Student: Which surface of the target does this binder cover?

Tutor: The target is a 2,3-diphosphoglycerate-dependent phosphoglycerate mutase from the Parcubacteria group. The 64-residue minibinder covers a helix, a neighbouring strand and nearby loops, where small nonpolar side chains lie among lysines. All structures and outcomes here are model predictions, so experiments might show something different.

Student: The target sequence is MIYSLLMGKLYVVRHGEIDFNVQGRYAGSVDVELNEKGIQQAHSVANEVSKLNIDFIMTSPLKRCALMAKMIQKVINVPVSVVNEFCERGVGVFEGLTREEAKNSYPELWAKNITRIYDDAPQGGETIKEVEDRVFIGLRKIKKEFINKNVLIVTHAFIGKIIHKFFNKINEEEFFQYKLDNAKVVEYSFIK

The starting binder is SDGEWWHYILKPEDGGEEMSEEEHIQWLKKFVAEIYDVDSPDEVEVEVSEENGELRLKGRLLKQ

Computed backbone of the complex, before any changes:
């Protein structure tokens, strides 16, 4: 049926740069704000997506995404929804640490590569399974409720991996190698 | 216009025993106030509705 081929597009963008990105620190659920370059990237993204006929913006509740969503909304003037399902993965006791600090402070967790284990996590964090479950719920809701709408999701690096997995057949190695760069806009379609 | 509203949908399973409807309203007021860098959540209006068994909140600044 030709009507079903008119389903809108899903656009996904990672928030602009934050200082934790430059420092190589785990951000997770820590509410770090955009740095100066991140603000410039958000302005550039707003101009880029203004050409895509976006009908609706969905954002992670964290400020680095919400502030970027506000800047985009100012340009394209469409509704914004705060969607907890697209919040970054909490990594618990690793939050705020560099990779080296996490290795030195939690050598046993580091040695087992705990952030890559599907059903385990640093204390206070989320497993990959928990993040996958909530993100897939969010994506299925978009598919069901936003037929013929172009939706932009403003989100995070790890959520970008999960969304990529939802739309593509990828193995574990491909999953971890995929990286959504800061301020990078990617497009998906629910219709294959 | 609808472009200035910030929407928050409270699903039944998400709105368990952690927070009441009023607590979610206050959270959204504070969230919007912070995003627009205004001093008081009282400058944010919130409307509440229900659709498909989901509580729906939307908030915006009172002053344009």
């Amino acid at each position: 049926m030709i009507y079903s081929l008119l389903m809108g597009k899903l656009y996904v963008v990672r928030h602009g740069e934050i200082d934790f990105n430059v420092q190589g620190r785990y951000a997770g659920s820590v509410d770090v704000e955009l740095n100066e370059k991140g603000i410039q990237q958000a302005h550039s993204v707003a101009n880029e997506v203004s050409k895509l006929n976006i009908d609706f913006i969905m954002t992670s509740p964290l400020k680095r995404c919400a502030l970027m969503a506000k800047m985009i909304q100012k340009v394209i003037n469409v509704p914004v929804s705060v969607v907890n399902e697209f919040c970054e993965r909490g990594v618990g006791v690793f939050e705020g640490l560099t990779r080296e600090e996490a290795k030195n402070s939690y050598p046993e967790l580091w040695a087992k590569n705990i952030t890559r284990i599907y059903d385990d996590a640093p204390q206070g964090g989320e497993t990959i399974k928990e993040v996958e479950d909530r993100v897939f719920i969010g994506l299925r809701k978009i598919k069901k409720e936003f037929i013929n709408k172009n939706v932009l999701i403003v989100t995070h690096a790890f959520i970008g991996k999960i969304i990529h997995k939802f739309f593509n057949k990828i193995n574990e190695e491909e999953f971890f190698q995929y990286k959504l760069d800061n301020a990078k806009v990617v497009e998906y379609s629910f219709i294959k | 216009s609808d472009g200035e509203w910030w929407h928050y949908i409270l699903k039944p399973e998400d709105g368990g025993e952690e927070m009441s409807e009023e607590e979610h309203i206050q959270w959204l007021k504070k969230f919007v106030a912070e995003i627009y860098d205004v001093d008081s959540p009282d400058e944010v209006e919130v409307e509440v509705s229900e659709e498909n068994g989901e509580l729906r909140l939307k908030g915006r600044l009172l002053k344009q």

How do they meet?

Tutor: Binder His7 pairs its backbone with target Val80 and Val82, joining strand to strand. Binder Trp6, Phe31 and Ile35 gather around target Ala66, and binder Glu34 forms a salt bridge with target Lys63. Each design is compared with the parent sequence, meaning the best one so far.

Student: The first design has E4D and L28F. Binder loop residue Glu4 grazes target Gln73, and Leu28, in the binder's helix, has no lasting contact. How would you characterise their impact on the bound state?

Tutor: It is predicted to be stabilised, and both enter the parent sequence. Asp4 still grazes Gln73, while Phe28 just reaches target Val82. Binder Trp5 gains backbone hydrogen bonds to target Gln73 and Val80, and Trp6 also bonds to Gln73. Better strand pairing may explain the gain, though neither substitution can take sole credit.

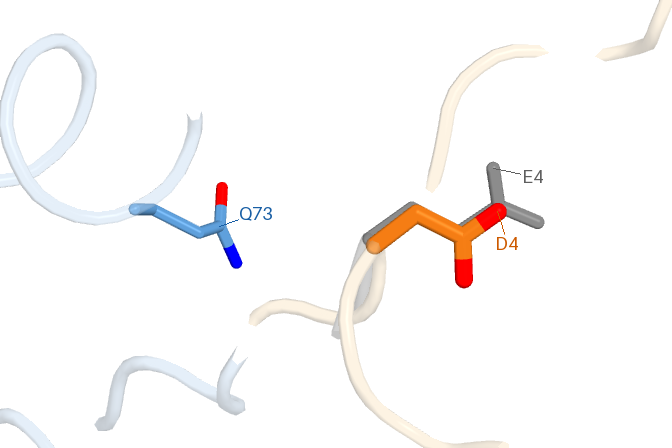
E4D beside target Gln73, with the old side chain gray, the new one orange and target residues blue. These views use one predicted model apiece and draw its polar contacts as dashes; the description keeps to bonds found in a majority of the models.

Student: Next come W5G, W6Y and Y36E. Trp5 makes those backbone bonds, Trp6 lies against target Ala66, Lys70, Val80 and Val82, and binder Tyr36 rests on Lys70 and bonds to Gln73. Could these give a tighter hold?

Tutor: No, the predicted hold is far looser, with no reliable bound arrangement. Shrinking or removing three aromatic side chains probably sacrifices nonpolar contact, and glycine may loosen the backbone, but their effects cannot be separated.

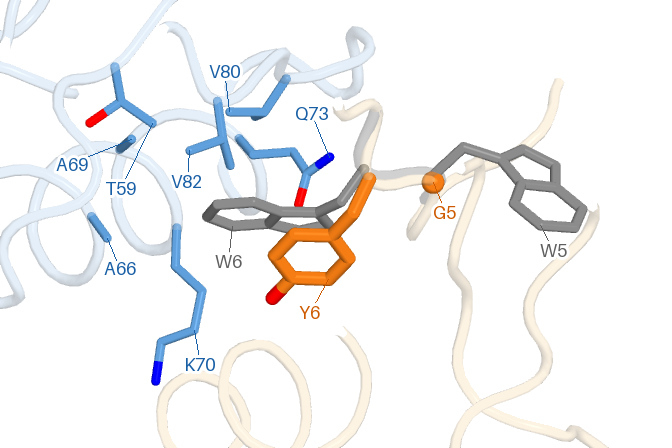
W6Y and W5G laid onto the earlier pose, near target Ala66, Lys70, Gln73, Val80 and Val82.

Student: Could G15D with F31W cost the binder some grip? Its loop residue Gly15 has no regular contact, while Phe31 in its helix meets target Pro61, Ala66 and Val82.

Tutor: Yes, the modelled grip loosens, so the parent sequence stands. Asp15 stays clear of the target. Trp31 keeps those partners and adds a hydrogen bond to Pro61's backbone, but the bonds that Trp5 and Trp6 had gained disappear. In this combination the binder may sit differently, at the strand's expense.

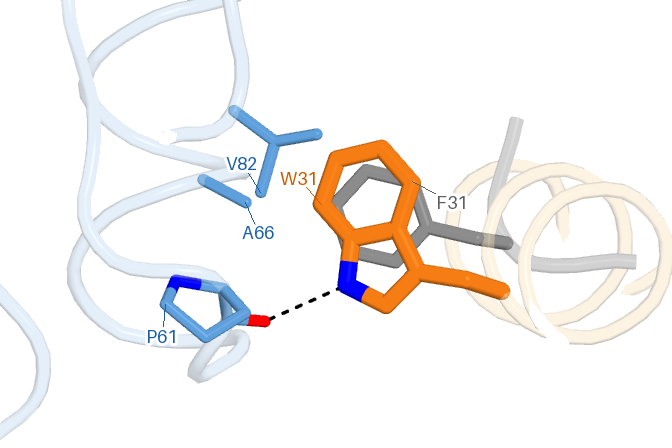
F31W with target Pro61, Ala66 and Val82.

Student: Tyr8, on the binder's first strand, lies against target Val82 and hydrogen-bonds to Asn84, while Phe28 brushes Val82. What do Y8I and F28V do to affinity?

Tutor: They lower predicted affinity sharply, leaving the binder's placement uncertain. Isoleucine lacks tyrosine's hydroxyl, and both replacements are smaller, so they may leave Val82 poorly covered.

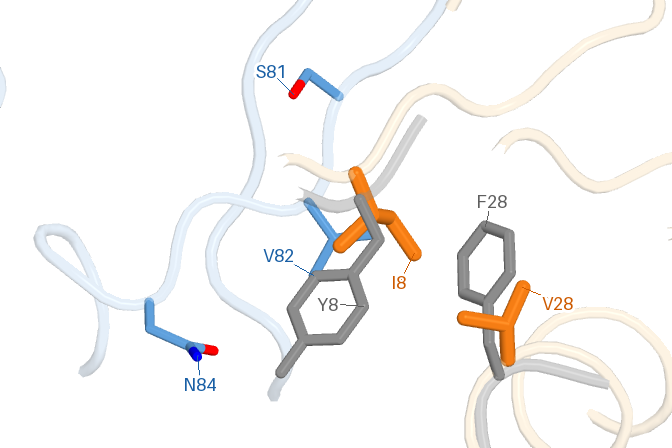
Y8I and F28V laid onto the earlier pose, beside target Ser81, Val82 and Asn84.

Student: Y8M changes that same tyrosine, and E54R changes a glutamate on the binder's third strand that forms a salt bridge with target Lys141. How does the bound state respond?

Tutor: It is strongly destabilised in the prediction, and no trustworthy pose emerges. Methionine cannot replace the hydroxyl's bond to Asn84, and arginine would put positive charge near a lysine. Either could contribute.

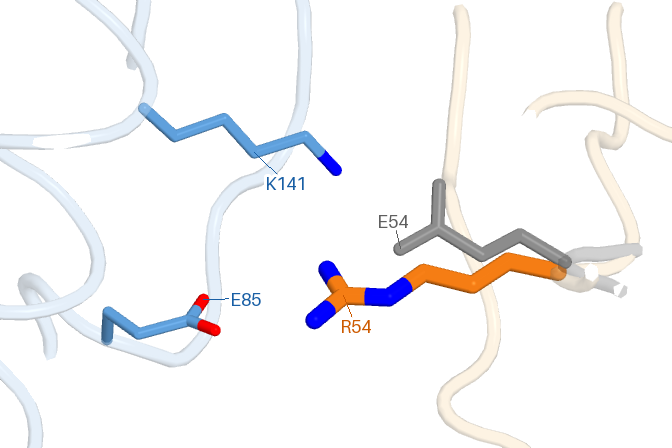
E54R laid onto the earlier pose, near target Glu85 and Lys141.

Student: Could Y8L with E34M tighten the hold? They replace the binder's partners for target Asn84 and Lys63.

Tutor: No, a much looser hold is expected, again without a dependable pose. Two nonpolar side chains cannot supply the hydrogen bond and salt bridge, which plausibly help to position the binder.

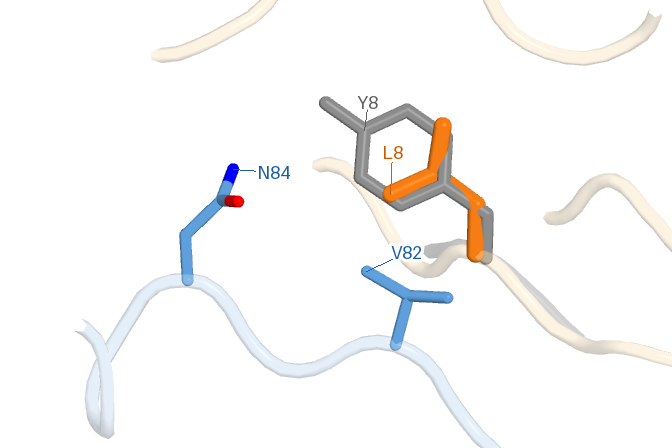
Y8L laid onto the earlier pose, beside target Val82 and Asn84.

Student: Another design pairs F31W with Y36F. Phe31 covers target Pro61, Ala66 and Val82, and Tyr36 touches Lys70 and bonds to Gln73. Could this cost some grip?

Tutor: No, the predicted grip tightens, and both are carried forward. Trp31 covers the same patch, this time without bonding to Pro61. Phe36 gives up the Gln73 bond but stays on Lys70, whose long carbon chain suits a ring, and binder Trp6 now reaches target Ala69. Nonpolar packing may improve, although F31W's earlier showing suggests that its effect depends on the accompanying substitution.

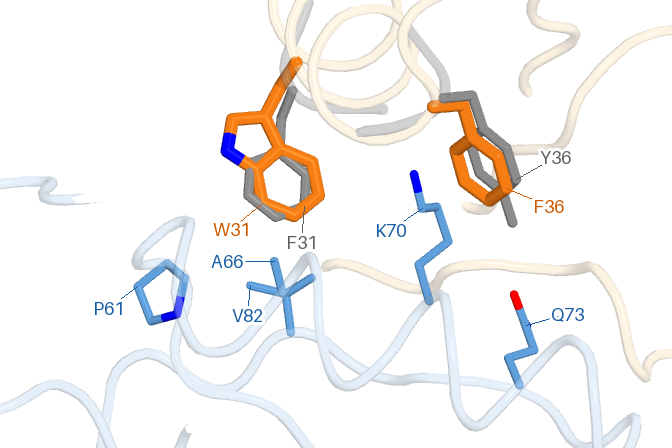
F31W and Y36F with target Pro61, Ala66, Lys70, Gln73 and Val82.

Student: What do G3L, Y8L and E54D do to affinity? Binder loop residue Gly3 makes a backbone bond to target Gln73, Tyr8 meets Val82 and Asn84, and Glu54 now only skims Lys141.

Tutor: Computed affinity falls steeply. Leu3 keeps its bond and adds contact with target Asn77, Val78 and Pro79, while Asp54 still skims Lys141. However, Leu8 touches Val82 without bonding to Asn84, and Trp5 loses both backbone bonds. The added contact apparently cannot make up for weaker anchoring at both ends of the strand.

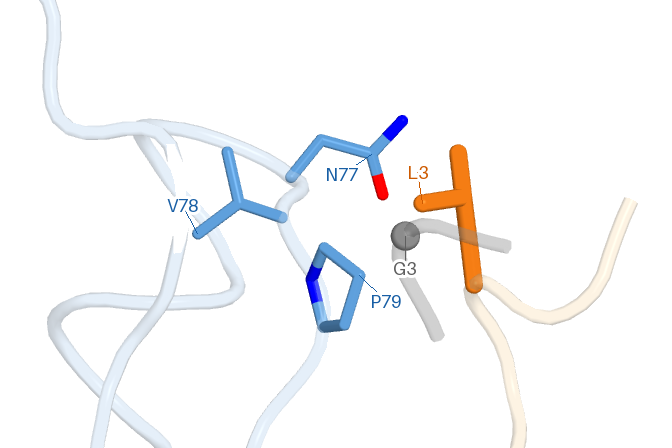
G3L beside target Asn77, Val78 and Pro79.

Student: How would you characterise the impact of G3E alone, replacing that glycine bonded to Gln73?

Tutor: The modelled bound state is destabilised. Glu3 retains the bond and touches target Asn77, but binder Trp5 loses its pairing with Val80, as it does in the Leu3 design. Glycine may allow a backbone shape that brings the strands together.

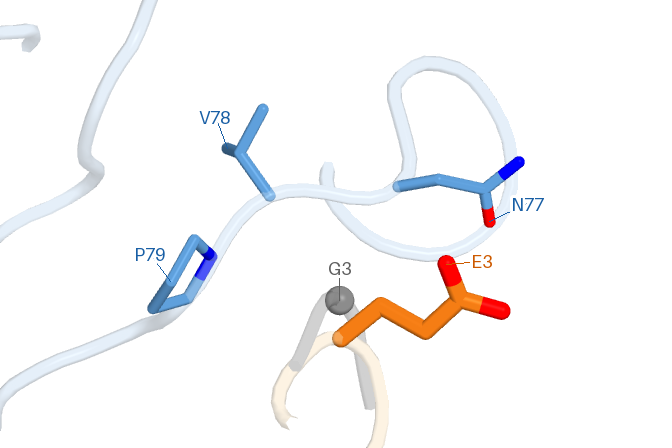
G3E beside target Asn77, Val78 and Pro79.

Student: Could D2I, Y8N and I35V give a tighter hold? Binder Asp2 grazes target Pro79, and Tyr8 meets Val82 and Asn84. Ile35, in the helix, sits against Ala66 and Lys70 and bonds to Lys70 through its backbone.

Tutor: No, the predicted hold is far weaker and the pose unresolved. Asparagine can hydrogen-bond but lacks tyrosine's reach, and valine may leave a gap over Ala66. The three share the blame in unknown proportions.

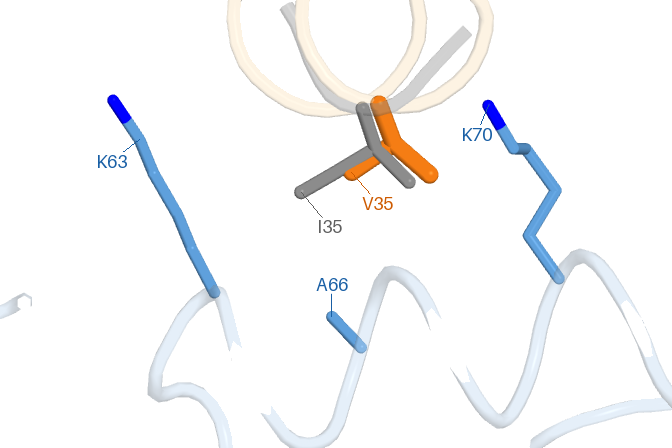
I35V laid onto the earlier pose, near target Lys63, Ala66 and Lys70.

Student: Binder Asp14 sits in a loop without lasting target contact. Could D14E cost any grip?

Tutor: No, the predicted grip stays about as before, and the parent sequence keeps Asp14. Glu14 also finds no regular partner, so a longer side chain with the same charge seems to matter little.

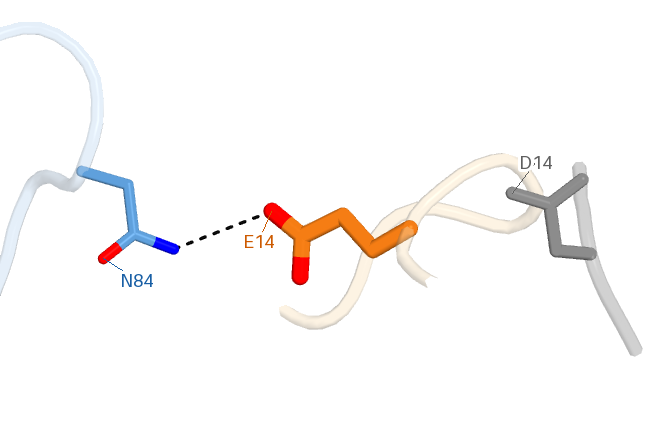
D14E near target Asn84, with the old binder laid onto the new pose.

Student: What do D2E, L10V and G15D do to affinity? All are in binder loops, and only Asp2 touches the target, lightly, at Pro79.

Tutor: They raise predicted affinity, and all three join the parent sequence. Glu2 brushes target Val78 and Pro79, while Val10 and Asp15 make no persistent contact. That hardly explains the gain. G15D has now appeared in both a weaker and a stronger design, so its own effect is unclear.

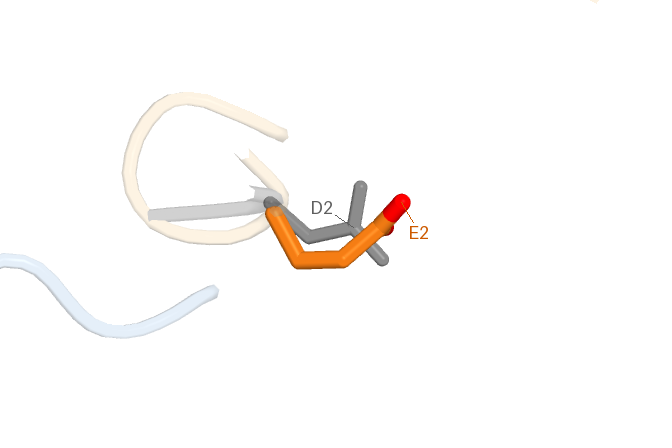
D2E, with no target residue close enough to draw.

Student: Binder Trp6 now touches target Ala66, Ala69, Lys70, Gln73, Val80 and Val82, and bonds to Gln73. His7 pairs with the target strand and rests on Ser81. How do W6H and H7T affect the bound state?

Tutor: It is predicted to be greatly destabilised, with no convincing placement. Threonine could still make backbone bonds, so I suspect mainly the smaller, more polar histidine at position 6, though the pair cannot prove that.

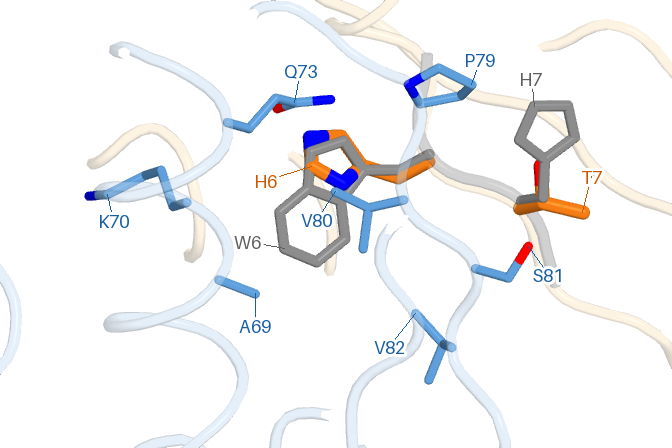
W6H and H7T laid onto the earlier pose, near target Ala69, Lys70, Gln73 and Val80 to Val82.

Student: His24, in the binder's helix, has no sustained target contact. Could H24F tighten the hold?

Tutor: No, the computed hold is much looser and the pose uncertain. Interface contacts do not explain this. Histidine may support the binder's own fold.

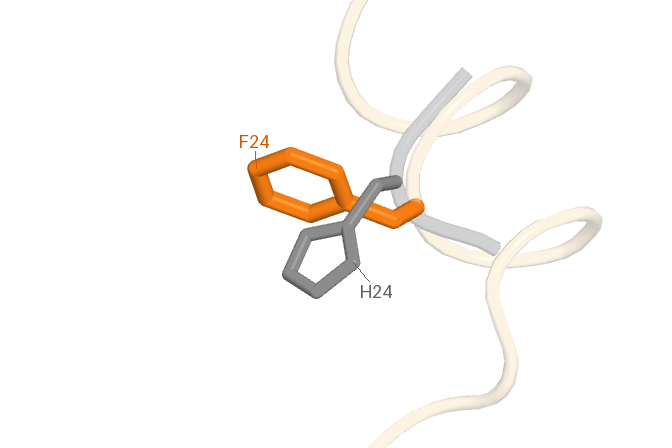
H24F laid onto the earlier pose, with no target residue close enough to draw.

Student: Could I35Y cost some grip, given that Ile35 nestles against target Ala66 and Lys70?

Tutor: Yes, the predicted grip loosens greatly, and no credible pose remains. Tyrosine is probably too bulky where the two helices meet. With the valine design, this hints at a closely fitted space.

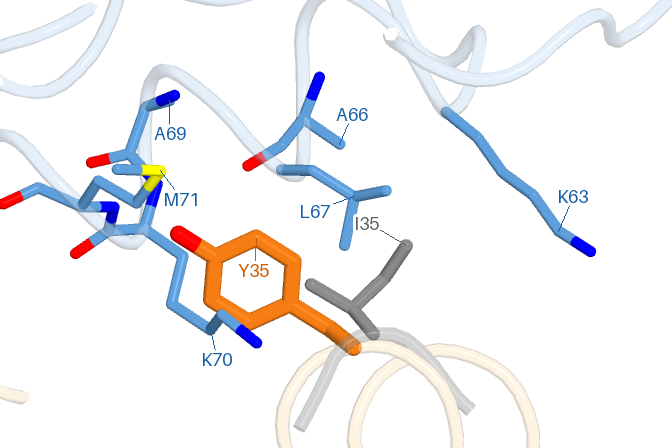
I35Y laid onto the earlier pose, near target Lys63, Ala66, Leu67 and Lys70.

Student: What do W6L and Y8Q do to affinity? Trp6 spans the target's helix and strand, and Tyr8 meets Val82 and Asn84.

Tutor: Expected affinity drops sharply. Leu6 touches only Val80, Gln8 keeps Val82 but misses Asn84, and Trp5 loses its pairing with Val80. Binder His7 gains a backbone bond to Ser81, which seems poor compensation for the two rings.

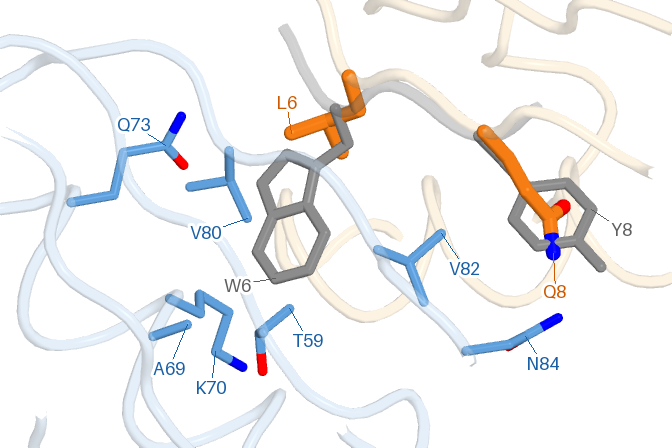
W6L and Y8Q near target Ala69, Lys70, Gln73, Val80, Val82 and Asn84.

Student: Val32, in the binder's helix, has no consistent target contact. How would you characterise the impact of V32L on the bound state?

Tutor: It is predicted to be stabilised, and the substitution is kept. Leu32 also stays off the target, so contacts offer no explanation. Leucine favours helices more than valine does and may steady the neighbouring Trp31 and Ile35.

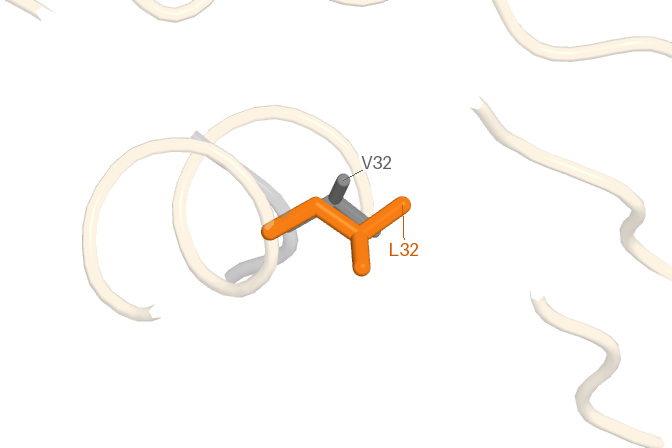
V32L, with no target residue close enough to draw.

Student: Which design is best overall?

Tutor: That one, combining D2E, E4D, L10V, G15D, L28F, F31W, V32L and Y36F. It is predicted to bind far better than the starting binder, with a confidently modelled interface.

Its sequence is SEGDWWHYIVKPEDDGEEMSEEEHIQWFKKWLAEIFDVDSPDEVEVEVSEENGELRLKGRLLKQ

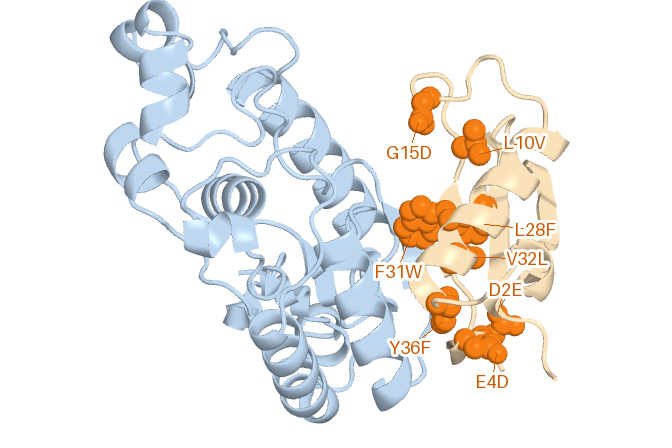
The final complex, with the target pale blue, the binder pale orange and side chains that differ from the start as orange spheres.

Student: So what does this target want from a binder?

Tutor: The predictions favour backbone pairing from binder positions 5 and 7 to target Val80 and Val82, with glycine at 3. They favour tryptophan at 6, bridging the target's helix and strand, and tyrosine at 8, reaching Asn84, although neither is ever substituted alone. The binder's helix does best with an aromatic residue at 31 over Pro61, isoleucine at 35 over Ala66, phenylalanine at 36 against Lys70, and leucine at 32 in support. Glu34 and Lys11 supply salt bridges to target Lys63 and Glu85.

The predictions argue against smaller side chains at 6 and 8, tyrosine at 35, phenylalanine at 24, and added contacts that come at the expense of strand pairing.